# Designing a minibinder for an AlwI family endonuclease

The target is an AlwI family type II restriction endonuclease from Streptococcus alactolyticus.

Target sequence: MPISTAGGGKSDIIGDYGKFNIGIEVTLSTGQKQFEMEGEPVSRHIGEMQVEKPTFGIFIADSLNETVINHFYTLSHQKSKIYNGTVDIIPMDTRTFIEFFKQATCKNIEPEELYSIHEHSILVSKQMLIEDKTEEDWHNSVIQKVFEIVG

Starting binder: MKESLLIIMVIFAFNPPKTLEEAKEPLGKFVKKNSDFKEAREAIEELFKKKNINSKEDLADVMEELLDIIEKE

All structures and effects here are computed, by comparing predicted interfaces rather than by measurement.

## Helix 1 and its surroundings

The starting binder, our first parent, has no reliable placement on the target, so we cannot say what its residues touch. Is A13V/F14W/E71L, in binder helices 1 and 4, bad news for predicted binding? Yes, the prediction is worse. This bulkier, greasier mutant also fails to settle, leaving no contacts to explain why.

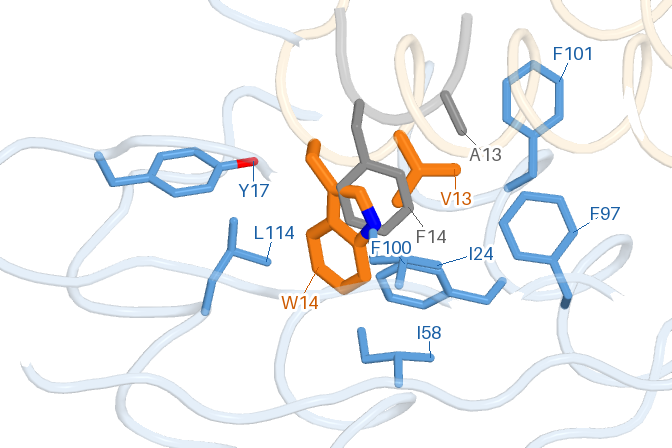
F14W and A13V near target Y17, F97 and F100, with old side chains gray, new ones orange and target residues blue. The close-ups each come from a single predicted structure, whose polar contacts are dashed; the text follows the consensus of the predictions, so the two can differ.

Is F14Y/N15R/K33R, spanning helix 1, the following loop and helix 2, predicted to bind the target more weakly or more strongly? More weakly, most likely. Its position remains uncertain, and no single substitution can be blamed.

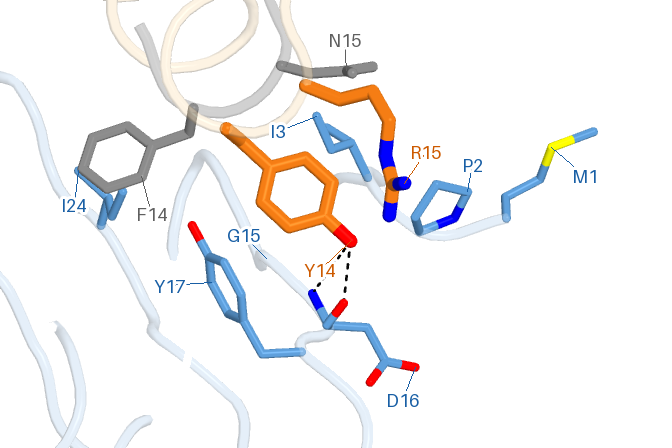
F14Y and N15R near target M1, I3, Y17 and I24.

Does I7V, which trims one carbon from helix 1, affect predicted binding? It doesn't appear to. The mutant is still unplaced, and we keep the parent.

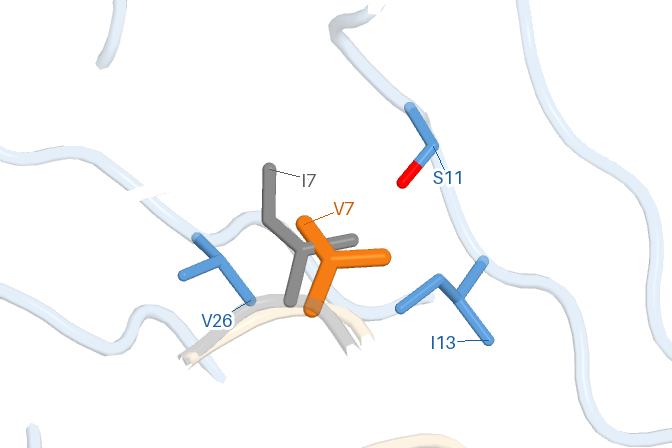
I7V near target S11, I13 and V26.

With F12Y/A13P/K56L, in helices 1 and 4, would the binder be expected to hold on more firmly? No, less firmly, the model suggests. No dependable arrangement emerges. Proline may disturb helix 1, but its effect cannot be separated from the others.

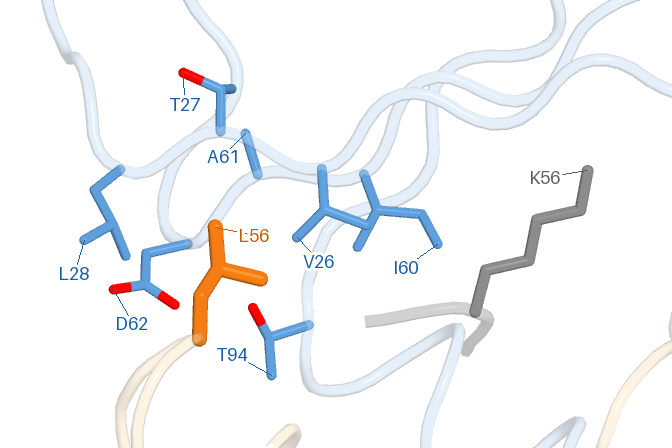
K56L near target V26, L28 and D62, with the old binder laid onto the new pose.

## Helix 1 against the target's strands and helices

I11K replaces a hydrophobic residue of helix 1, still without known partners, with a charged one. Is that bad news? No, predicted binding improves, and this mutant becomes the parent. The binder now settles into place, with K11 just grazing target I3 and T5. So light a touch explains little; perhaps a charge at the rim helps define which face of the helix is buried.

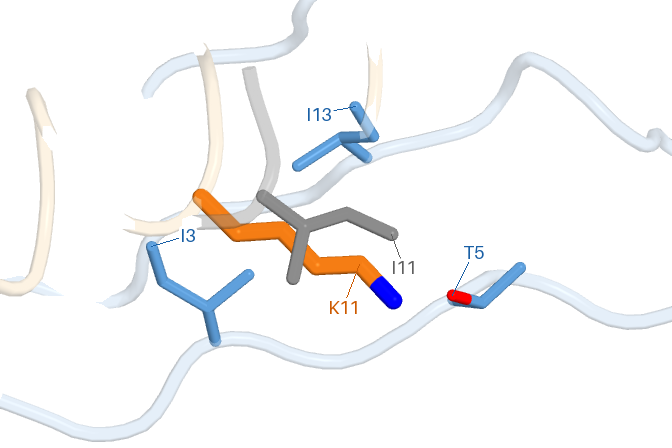
I11K near target I3, T5 and I13.

Is K11P, which removes the lysine that brushes target I3 and T5, predicted to bind more weakly or more strongly? Far more weakly, most likely. The binder loses its defined position. Proline cannot donate a backbone hydrogen bond and probably distorts the helix.

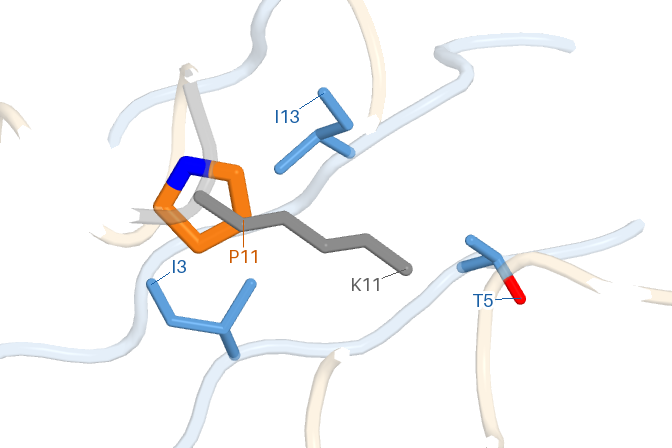
K11P near target I3, T5 and I13.

Binder M9 rests against target F97, I98 and F101. Does M9I affect modelled binding? It seems to: predicted binding weakens. I9 finds no lasting partner. Elsewhere, binder V10 gains target V26 and binder E3 meets target T27 and the like-charged E38, while binder K2, I7 and F14 lose contacts. Branched isoleucine probably lacks methionine's flexible reach.

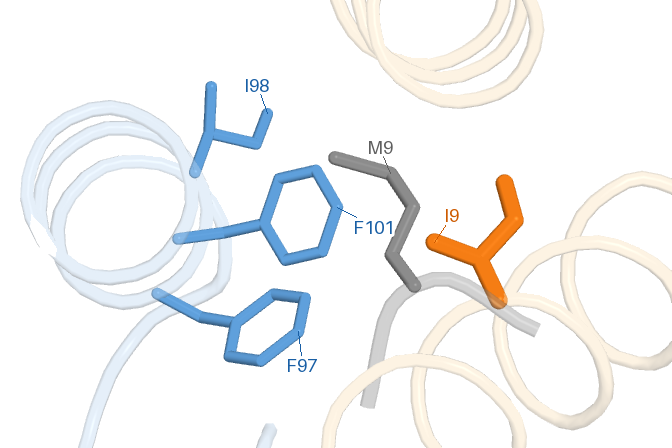
M9I near target F97, I98 and F101.

Binder L6 touches target V26, and binder M63 touches target F101. Binder F14 nestles among target I24, I58 and F100, with a backbone hydrogen bond to Y17. Would L6K/F14W/M63F be expected to hold on more firmly? No, the predicted grip is much looser, with no reliable placement. Burying a charge or crowding either of the other sites could be responsible.

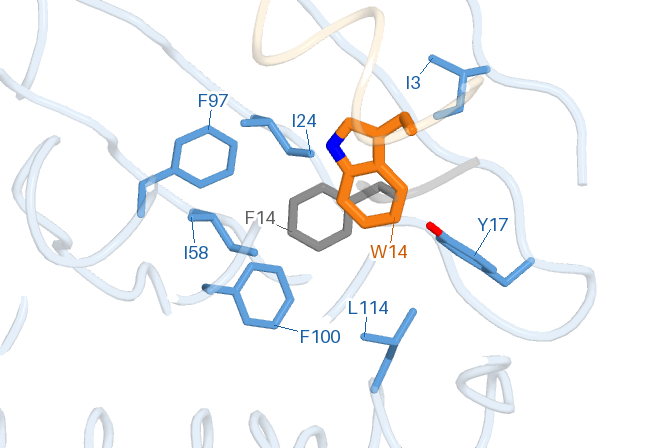
F14W near target Y17, I24, I58 and F100, with the mutant laid onto the earlier design's pose.

Binder K2 lies against target L28 and forms a salt bridge with D62. Is K2G bad news? Yes, binding is predicted to weaken. Glycine keeps neither contact. Binder L6 and V10 gain packing while I7, M9 and F14 lose some, suggesting that the lysine helps hold the helix in position.

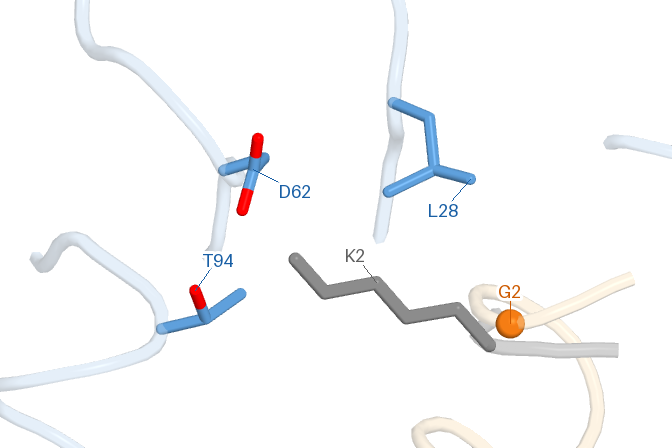
K2G near target L28, D62 and T94.

Next door, binder E3 hydrogen-bonds to target S11 and leans on L28. Is the predicted binding of E3N weaker or stronger? Much weaker, most likely, and its placement becomes uncertain. Shorter, neutral asparagine may lack the reach or charge this site favors.

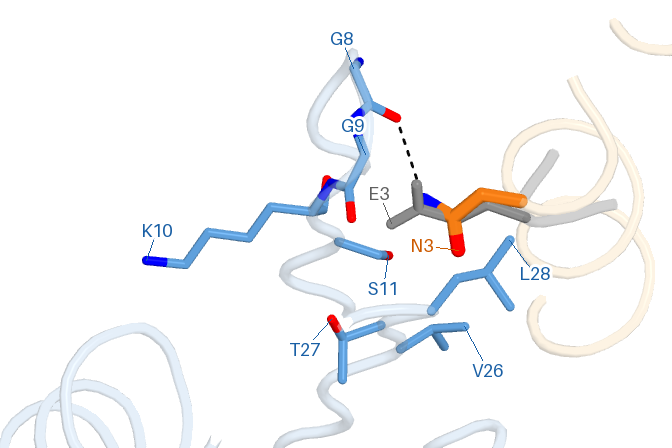
E3N near target K10, S11 and L28.

Binder K11 skims target I3 and T5, while in helix 4, A60 meets target F101 and L67 meets target I98. Does K11R/A60T/L67K affect computed binding? It seems to: predicted binding falls sharply, and no clear arrangement survives. A charge against target I98 is a plausible cause, though any of the substitutions could contribute.

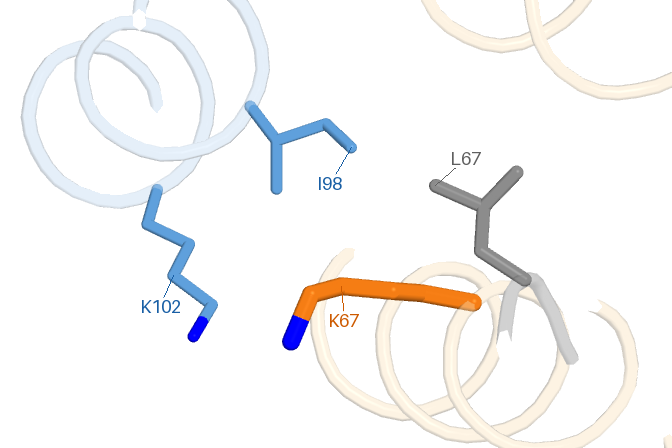
L67K near target I98 and K102.

Return to binder F14, its ring among target I24, I58 and F100 and its backbone bonded to Y17. Would F14S be expected to hold on more firmly? No, far less firmly in the model, which can no longer place the binder. Small, polar serine presumably leaves a hydrophobic pocket empty. Tryptophan and tyrosine also appeared only in poorer mutants, though never alone.

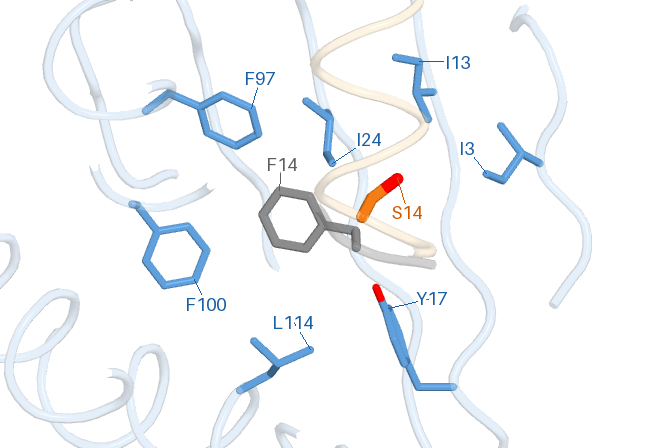
F14S near target Y17, I24, F100 and L114.

Binder F12 lies against target F101. Is F12L bad news? No, it is good news for predicted binding, and this mutant becomes the parent. L12 still meets target F101, while binder A13 loses its contacts with target F97 and F101. The contacts do not explain the gain.

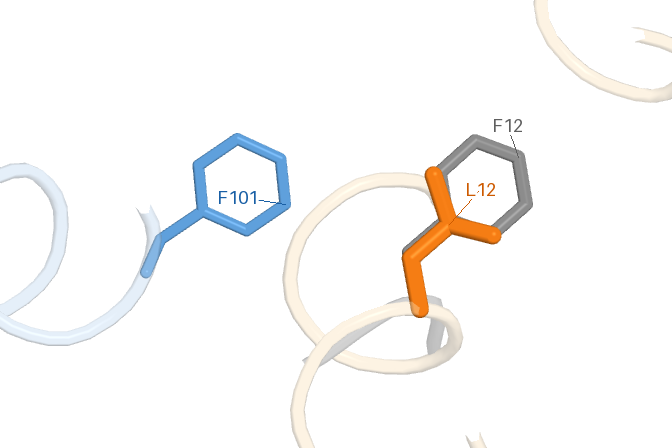
F12L beside target F101.

## Helix 4 and the flanks of the interface

Binder N15 and K33 have no persistent partners, and A60 touches target F101. Is N15D/K33E/A60V predicted to bind more weakly or more strongly? More strongly, most likely, and all three substitutions pass into the new parent.

Binder D15 now meets target M1 and I3, E33 remains free, and V60 spans target F101, K102, T105 and C106. Binder K11 also packs against target I3, and binder A13 regains target F101. Valine may fill spare room, but this mutant alone cannot assign the credit.

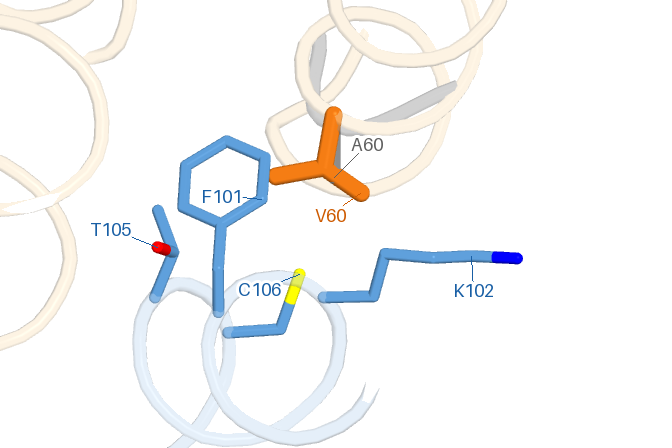
A60V near target F101, K102, T105 and C106.

In this parent, binder E3 rests on target L28 without its earlier hydrogen bond. Does E3K affect modelled binding? It seems to: predicted binding weakens greatly. K3 touches target V26 as well as L28, while binder V60 loses target C106. Both asparagine and lysine remove a negative charge, so that charge may matter, although no salt bridge accounts for it.

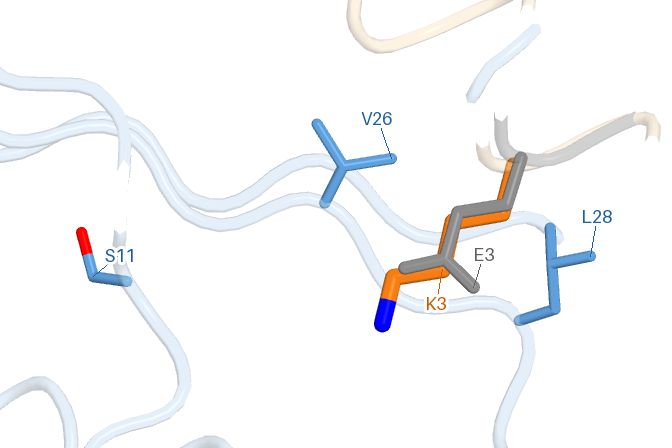
E3K near target S11, V26 and L28.

Besides binder E3 on target L28, consider K56 on target C106, and E42 in helix 3, which has no regular partner. Would E3K/E42D/K56I be expected to hold on more firmly? No, much less firmly, by prediction. K3 again meets target V26 and L28, while D42 and I56 make no lasting contact. Binder K11 loses target I3, and binder V60 loses target C106. E3K alone was very costly, so we learn little about its companions.

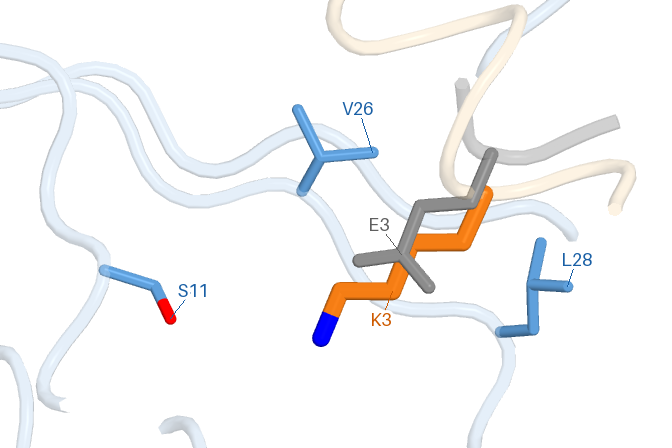
E3K, within the triple mutant, near target S11, V26 and L28.

Binder V10 sits among target I13, I24 and F97. Is V10A bad news? Yes, the predicted loss is large. Alanine retains only target F97; binder K11 trades target I3 for I13, and binder F14 loses target L114. Valine's branches probably fill the space between the target's strands and helix.

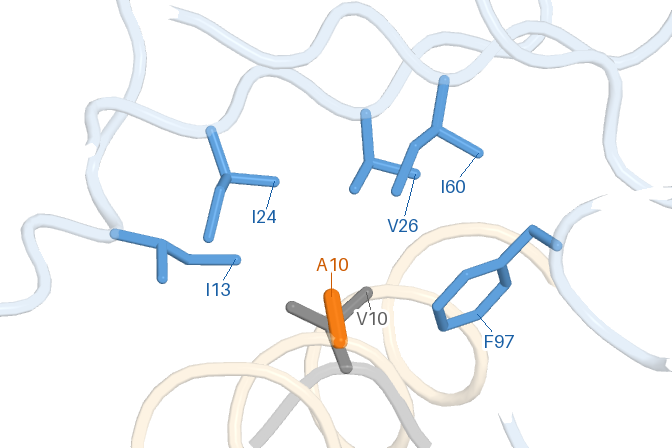
V10A near target I13, I24 and F97.

Binder V60 covers target F101, K102, T105 and C106. Is the predicted binding of V60A weaker or stronger? Weaker, most likely. Alanine keeps only target F101 and K102, and new contacts from binder D15 to target P2 and binder K56 to target T105 do not compensate. This reversal isolates valine's contribution, which probably comes from its broader packing.

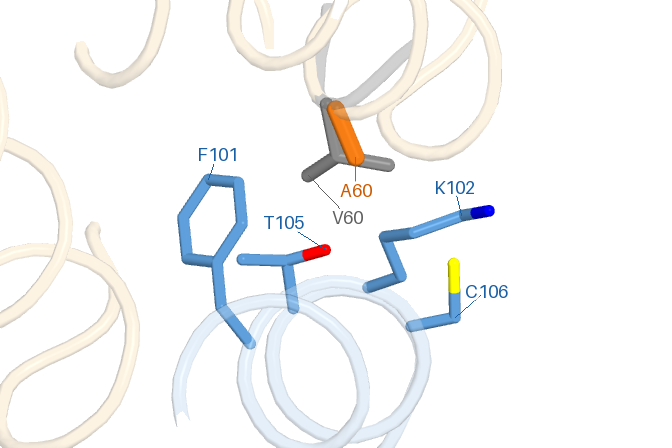
V60A near target F101, K102, T105 and C106.

## What the target asks of a binder

The best design carries I11K/F12L/N15D/K33E/A60V. It is confidently placed and predicted to bind far better than the starting binder.

Final binder: MKESLLIIMVKLAFDPPKTLEEAKEPLGKFVKENSDFKEAREAIEELFKKKNINSKEDLVDVMEELLDIIEKE

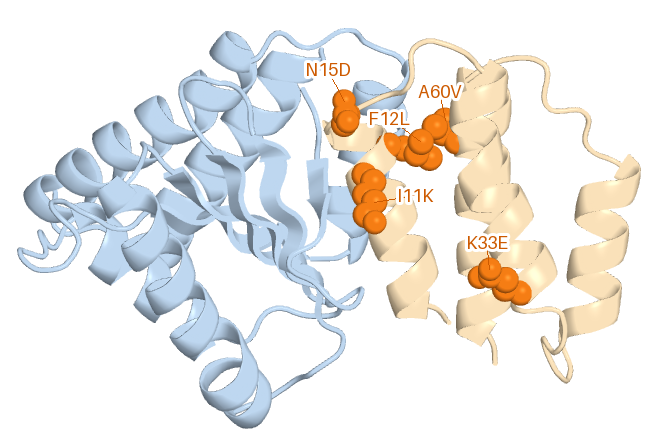
The final complex, with the target pale blue, the binder pale orange and side chains that differ from the start as orange spheres.

The predictions favor a hydrophobic face on binder helix 1: flexible methionine at 9 and leucine at 12 against target F101, valine at 10 among target I13, I24 and F97, and phenylalanine at 14 beside target I24, I58 and F100. Binder L6 and I7 extend this face over target V26. On helix 4, valine is preferred to alanine at 60, with binder M63 and L67 covering target F101 and I98.

At the edges, the models favor lysine at binder position 2, paired with target D62, glutamate at 3 and lysine at 11. The separate value of binder D15 and E33 remains unknown. The predictions argue against shrinking binder V10, F14 or V60, removing the charges at 2 and 3, or putting proline inside helix 1, and, more tentatively, against introducing charges into the hydrophobic face.